# Side-chain swaps in a minibinder against a glyoxalase-family protein

The target, a glyoxalase/fosfomycin resistance/dioxygenase domain-containing protein from Alphaproteobacteria, poses a mixed chemical problem. Its site combines an exposed strand edge, which offers backbone hydrogen bonds, with nonpolar side chains, charged groups and a polar loop. A binder has to cover the greasy surface without leaving buried polar groups unpaired.

Target sequence: MNINSNSNLTFPVSRTTIFTDDVDKSLVFWQDILGFTIAIEAKIPNPGASEIVGFNCELLEVTVLSNFNSTIGNVGLAKIINPQITLDKIKISKNISIGETCLVIRTENLKTILSKLKRINANIISFPTKLELPIEEEVWEMFVRDPNGILVNLSHHGKW

Starting binder sequence: MRDVLEKVREKFFKELLELFPDIDEEELRRVLEANGGRVVVYYDEETGRYRALSEEEYDRRLRQ

The 64-residue binder pairs its first strand with target E41 and K43 and lays its first helix across the neighboring surface. All structures and binding effects described here are computed rather than measured. Each step applies one or two swaps to the running best, initially the starting design.

## Step 1: F12->I and R38->S

Binder F12, in the first helix, rests against target I40, A42 and V64, while R38, in the first strand, lies against target E41. The double variant is predicted to bind about as tightly as the running best and is not kept. I12 still reaches target I40 and V64, and S38 only grazes target E41. A smaller hydrocarbon at position 12 appears adequate in this pairing.

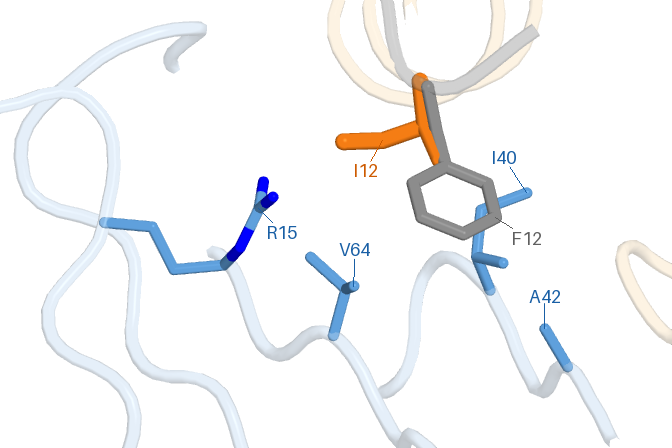
F12->I near target R15, I40, A42 and V64, with the old side chain gray, the new one orange and target residues blue. The close-ups each come from a single predicted structure, whose polar contacts are dashed; the discussion ignores those that don't recur across predictions.

## Step 2: E6->D and Y50->F

Binder E6 in the first helix skims target N69. Y50, in the second strand, contacts target G48 and hydrogen-bonds to its backbone and to target E51. Under these swaps, predicted binding is essentially unaffected, and neither is retained. D6 stays peripheral, while F50 lies against target P47, G48 and E51. Ring contact may offset the lost hydroxyl bonds.

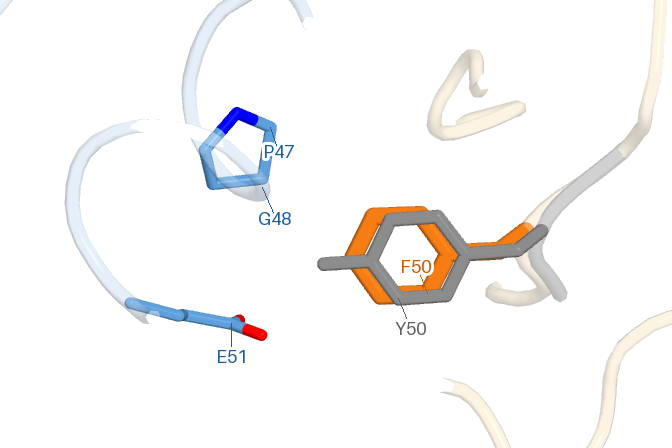
Y50->F near target P47, G48 and E51.

## Step 3: V4->T

Binder V4, early in the first helix, makes a backbone hydrogen bond to target N69. The variant's modelled hold is firmer, so it becomes the running best. T4 keeps that bond, and binder L5 gains contact with target T37. Threonine's hydroxyl may suit this spot beside a polar loop while preserving valine's branched shape.

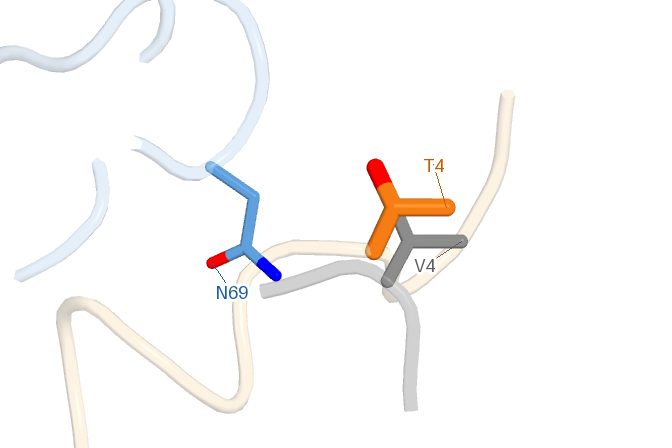
V4->T near target N69.

## Step 4: A34->E

Binder A34, in the second helix, has no lasting target contact. The variant is expected to bind about as tightly as the running best, which stays in place. E34 also finds no partner, which probably explains why the added charge matters little.

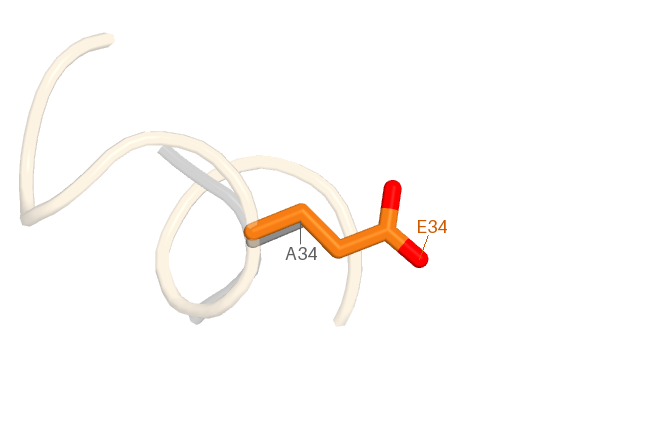
A34->E, with no target residue close enough to draw.

## Step 5: T4->V and L5->I

Binder T4 bonds to target N69 through the backbone, and L5 covers target T37 and A39. With these swaps, predicted binding is worse, and both are dropped. V4 and I5 each make a backbone bond to target N69, but binder V8 loses its own, and I5 misses target T37. Undoing step 3 could explain the decline without any penalty from isoleucine.

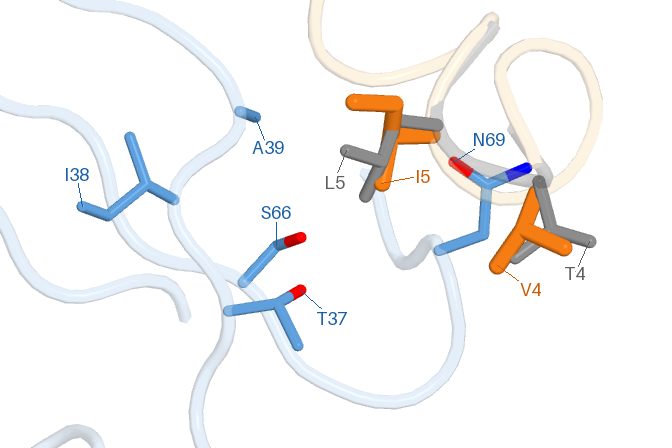
L5->I and T4->V near target T37, I38, A39, S66 and N69.

## Step 6: V8->M

Binder V8, in the first helix, sits against target A39 and S66 and makes a backbone bond to target N69. The variant's computed hold is looser, so valine stays. M8 additionally reaches target V64, but binder L5 leaves target T37 and binder K11 loses its bond to the target T71 backbone. The longer side chain may unseat the helix.

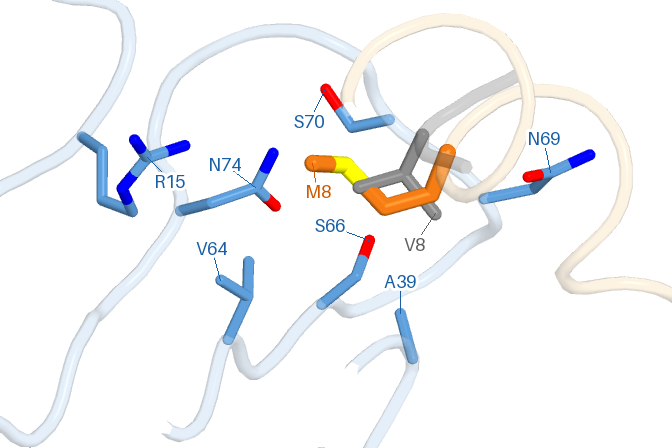
V8->M near target R15, A39, V64, S66, N69, S70 and N74.

## Step 7: L5->W and G36->I

Binder L5 contacts target T37 and A39, while loop residue G36 brushes target A39. The variant is predicted to bind less tightly than the running best and is set aside. Neither new residue holds a target contact, and binder T4 and E6 lose backbone bonds to target N69. Either the large indole or the loss of glycine's flexibility could be responsible.

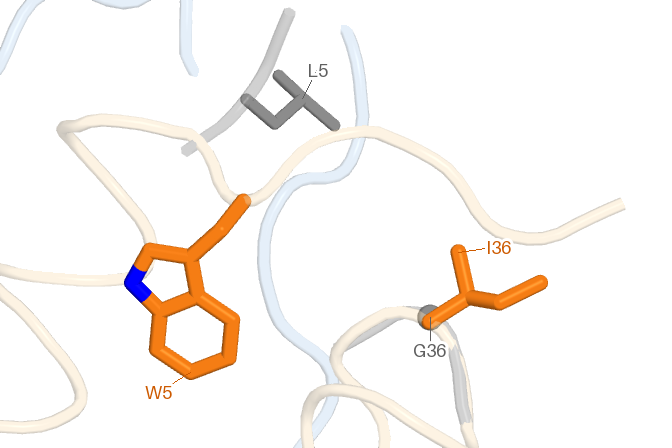
L5->W and G36->I, with the old binder laid onto the new pose and no target residue close enough to draw.

## Step 8: E55->D

Binder E55, in the third helix, lies against target K43. Under E55->D, modelled binding is about the same, and the swap is not adopted. The shorter D55 hardly reaches the lysine, suggesting that this contact contributes little.

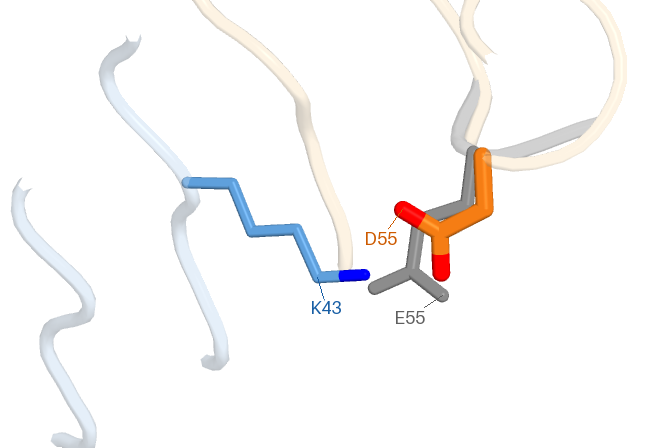
E55->D near target K43.

## Step 9: E15->D and V41->S

Binder E15, in the first helix, forms a salt bridge with target R15. Binder V41, in the first strand, pairs with the target K43 backbone and touches target I44. The predicted hold is far looser, and the pair is discarded. The variant has no reliably modelled arrangement on the target, so contacts cannot explain the result. A shortened acid and a less strand-favoring, polar serine are both plausible causes.

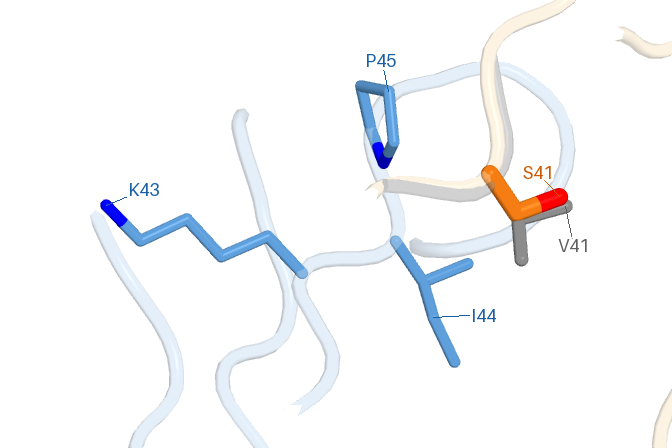
V41->S near target K43, I44 and P45.

## Step 10: E15->S

Here the binder glutamate that pairs with target R15 is swapped alone. The variant is expected to bind far less tightly than the running best, so E15 remains. S15 makes no steady contact, and the start of the helix loses contacts with target T37 and N69. The salt bridge probably helps position the whole helix.

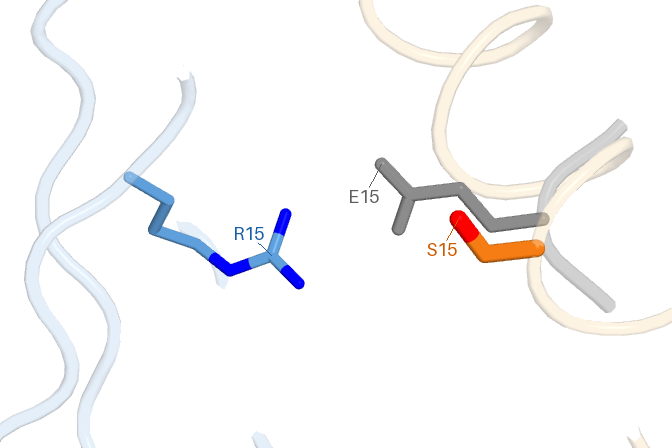
E15->S near target R15.

## Step 11: L5->H and G37->R

Binder L5 covers target T37 and A39, and loop residue G37 pairs backbone to backbone with target E41. Under these swaps, computed binding is worse, and neither is kept. H5 hydrogen-bonds to target T37, and R37 adds a salt bridge with target E41, but binder T4 and V8 lose backbone bonds to target N69. The new polar contacts may come at the cost of helix placement.

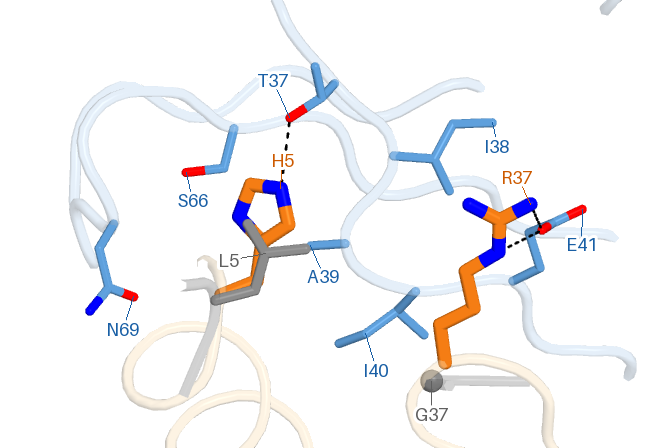
L5->H and G37->R near target T37, I38, A39, I40, E41, S66 and N69.

## Step 12: F12->I and E15->H

Binder F12 covers target I40, A42 and V64, next to the bridge between binder E15 and target R15. The variant's modelled hold is much looser, and the running best stands. I12 retains target I40 and V64, but H15 scarcely meets target R15. Since step 1 tolerates I12, losing the acid is the likelier cause.

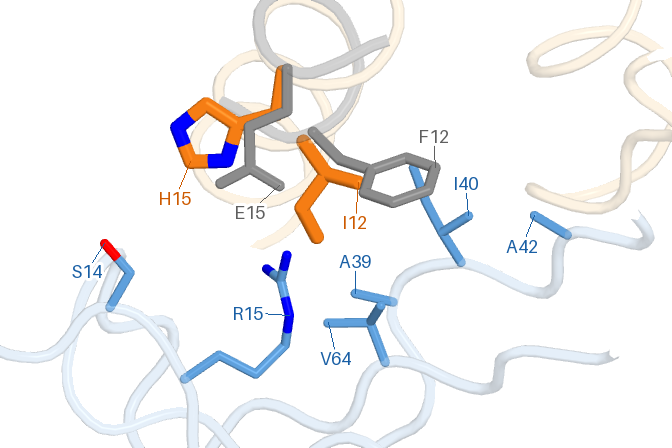
F12->I and E15->H near target S14, R15, A39, I40, A42 and V64.

## Step 13: K11->Q and Y42->F

Binder K11, in the first helix, hydrogen-bonds to target S14 and the T71 backbone. Y42, in the first strand, has no stable target contact. This variant is predicted to bind more tightly and becomes the running best. Q11 keeps the bond to target T71 but not S14, and F42 meets target P45. Removing positive charge near target R15 could help, as could the ring's contact with proline, but neither swap is tested alone.

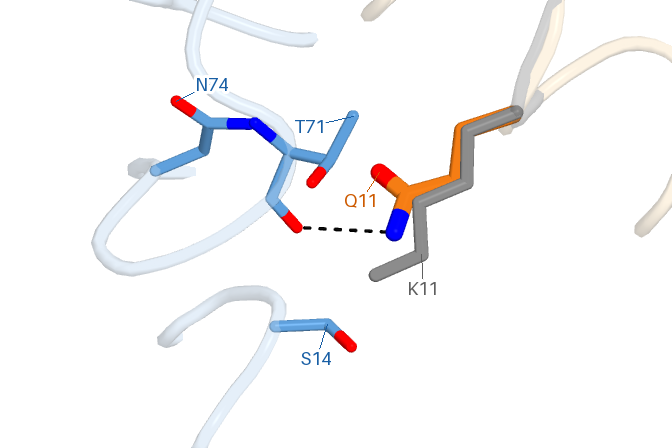
K11->Q near target S14, T71 and N74.

## Step 14: V41->E

Binder V41 pairs with the target K43 backbone. Under V41->E, predicted binding is far worse, so valine is retained. The glutamate preserves the pairing and touches target I44, but binder F12 loses target A42 and V64, and binder R9 slips off target I40. A charge beside nonpolar surface may disturb the fit, consistent with the result for polar serine in step 9.

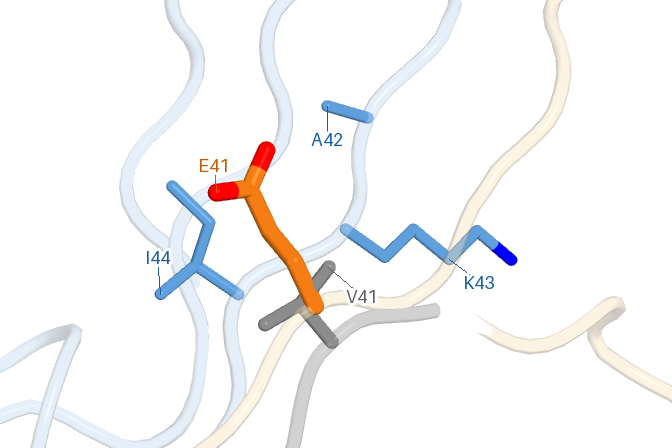
V41->E near target A42, K43 and I44.

## Step 15: F12->N

Binder F12 occupies the patch formed by target I40, A42 and V64. The variant's computed hold is far looser, and it is dropped. N12 hydrogen-bonds to target R15 and still touches I40 and V64, while binder L5 loses target T37 and A39. An amide is probably a poor cover for this greasy surface.

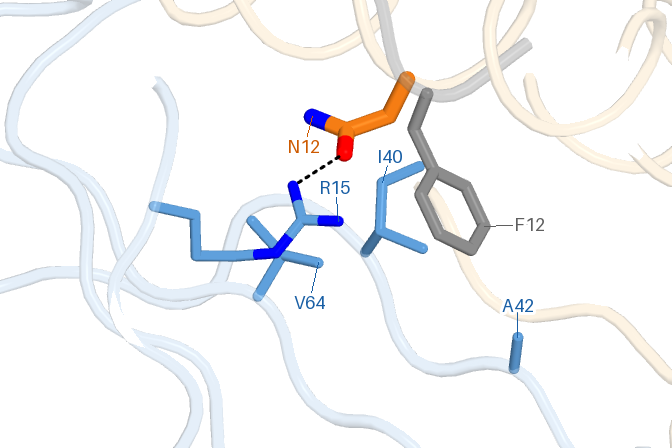
F12->N near target R15, I40, A42 and V64.

## Step 16: R9->Y and R38->N

Binder R9, in the first helix, hydrogen-bonds to the target A39 backbone and lies along target A39 and I40. Binder R38 now forms a salt bridge with target E41. The variant is expected to bind much less tightly and is not carried forward. Y9 keeps only target I40, and N38 has little contact with target E41. The tolerance of S38 in step 1 points toward the loss of R9, without proving it.

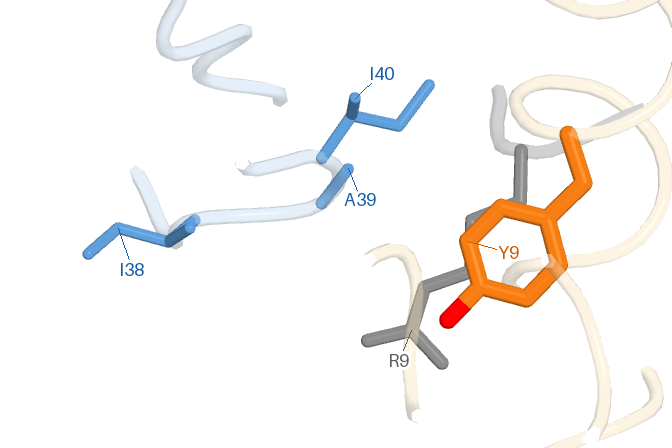
R9->Y near target I38, A39 and I40.

## Step 17: K7->E and R38->K

Binder K7, in the first helix, touches target N69 and makes a backbone bond to it, while R38 pairs with target E41. Under these swaps, modelled binding is essentially unchanged, and so is the running best. E7 keeps the same contacts, and K38 touches target E41 without a salt bridge. Neither the charge at position 7 nor that bridge seems critical.

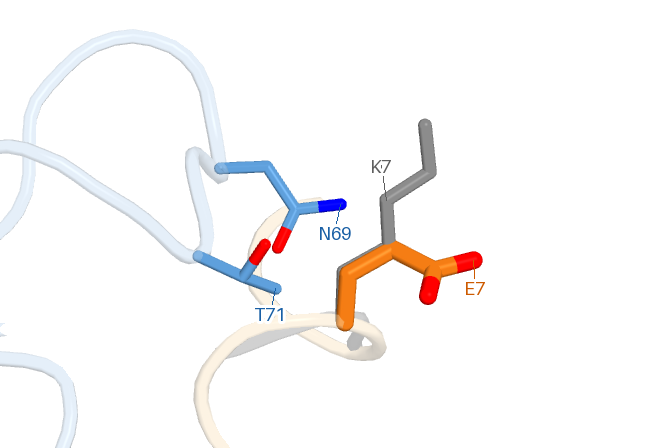
K7->E near target N69 and T71.

## Step 18: F12->H

The binder phenylalanine over target I40, A42 and V64 is swapped for a polar ring. The predicted hold is far looser, so F12 stays. Like asparagine, H12 bonds to target R15 and misses A42, while binder L5 loses its contacts. Isoleucine also misses target A42, so polarity is the likelier problem.

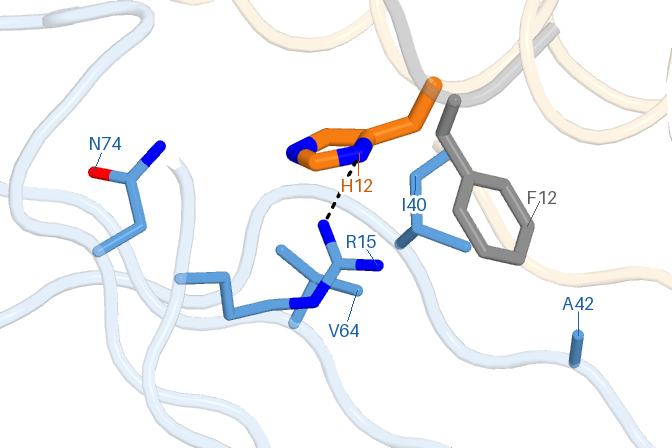
F12->H near target R15, I40, A42, V64 and N74.

## Step 19: F20->L

Binder F20, in the loop after the first helix, lightly brushes target I44, G48 and I52. The variant is predicted to bind far less tightly and is discarded. L20 has no persistent target contact, and binder F12 loses target A42 and V64. The ring's slight contacts do not explain so large a change, though it may support the binder's own fold.

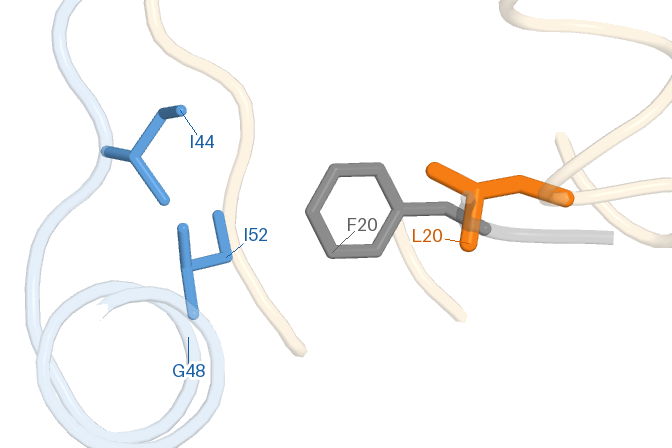
F20->L near target I44, G48 and I52.

## The final design

The best design overall comes from step 13 and carries V4->T, K11->Q and Y42->F. It is predicted to bind better than the start, with a confidently modelled interface.

Final binder sequence: MRDTLEKVREQFFKELLELFPDIDEEELRRVLEANGGRVVVFYDEETGRYRALSEEEYDRRLRQ

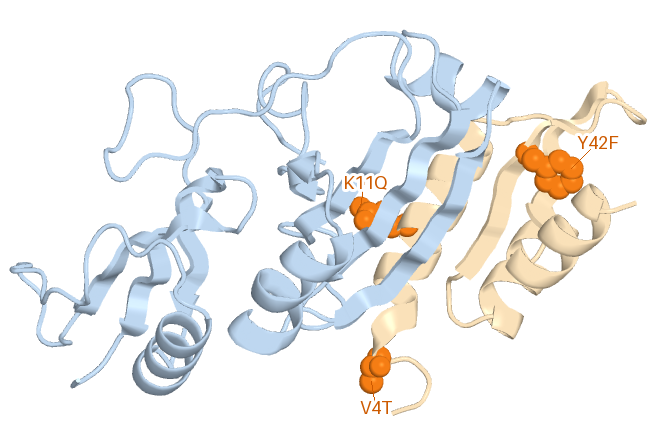
The final complex, with the target pale blue, the binder pale orange and side chains that differ from the start as orange spheres.

## What this target wants from a binder

The predictions favor a strand paired with target E41 and K43 through binder G37, V39 and V41, with valine rather than a charged residue at 41. The adjoining helix does best with a nonpolar side chain at 12 over target I40 and V64, glutamate at 15 for target R15, and compact valine at 8. Leucine at 5 and arginine at 9 are worth preserving, although that evidence comes from paired swaps. Phenylalanine is preferred to leucine at 20.

The predicted gains come from modest changes: threonine at 4, and glutamine at 11 together with phenylalanine at 42. Binder positions 6, 7, 34, 38, 50 and 55 tolerate at least some substitution. The models argue against polar residues at 12, removing the acid at 15, and adding bulk early in the helix. An extra hydrogen bond or salt bridge does not appear to repay disturbing the existing fit.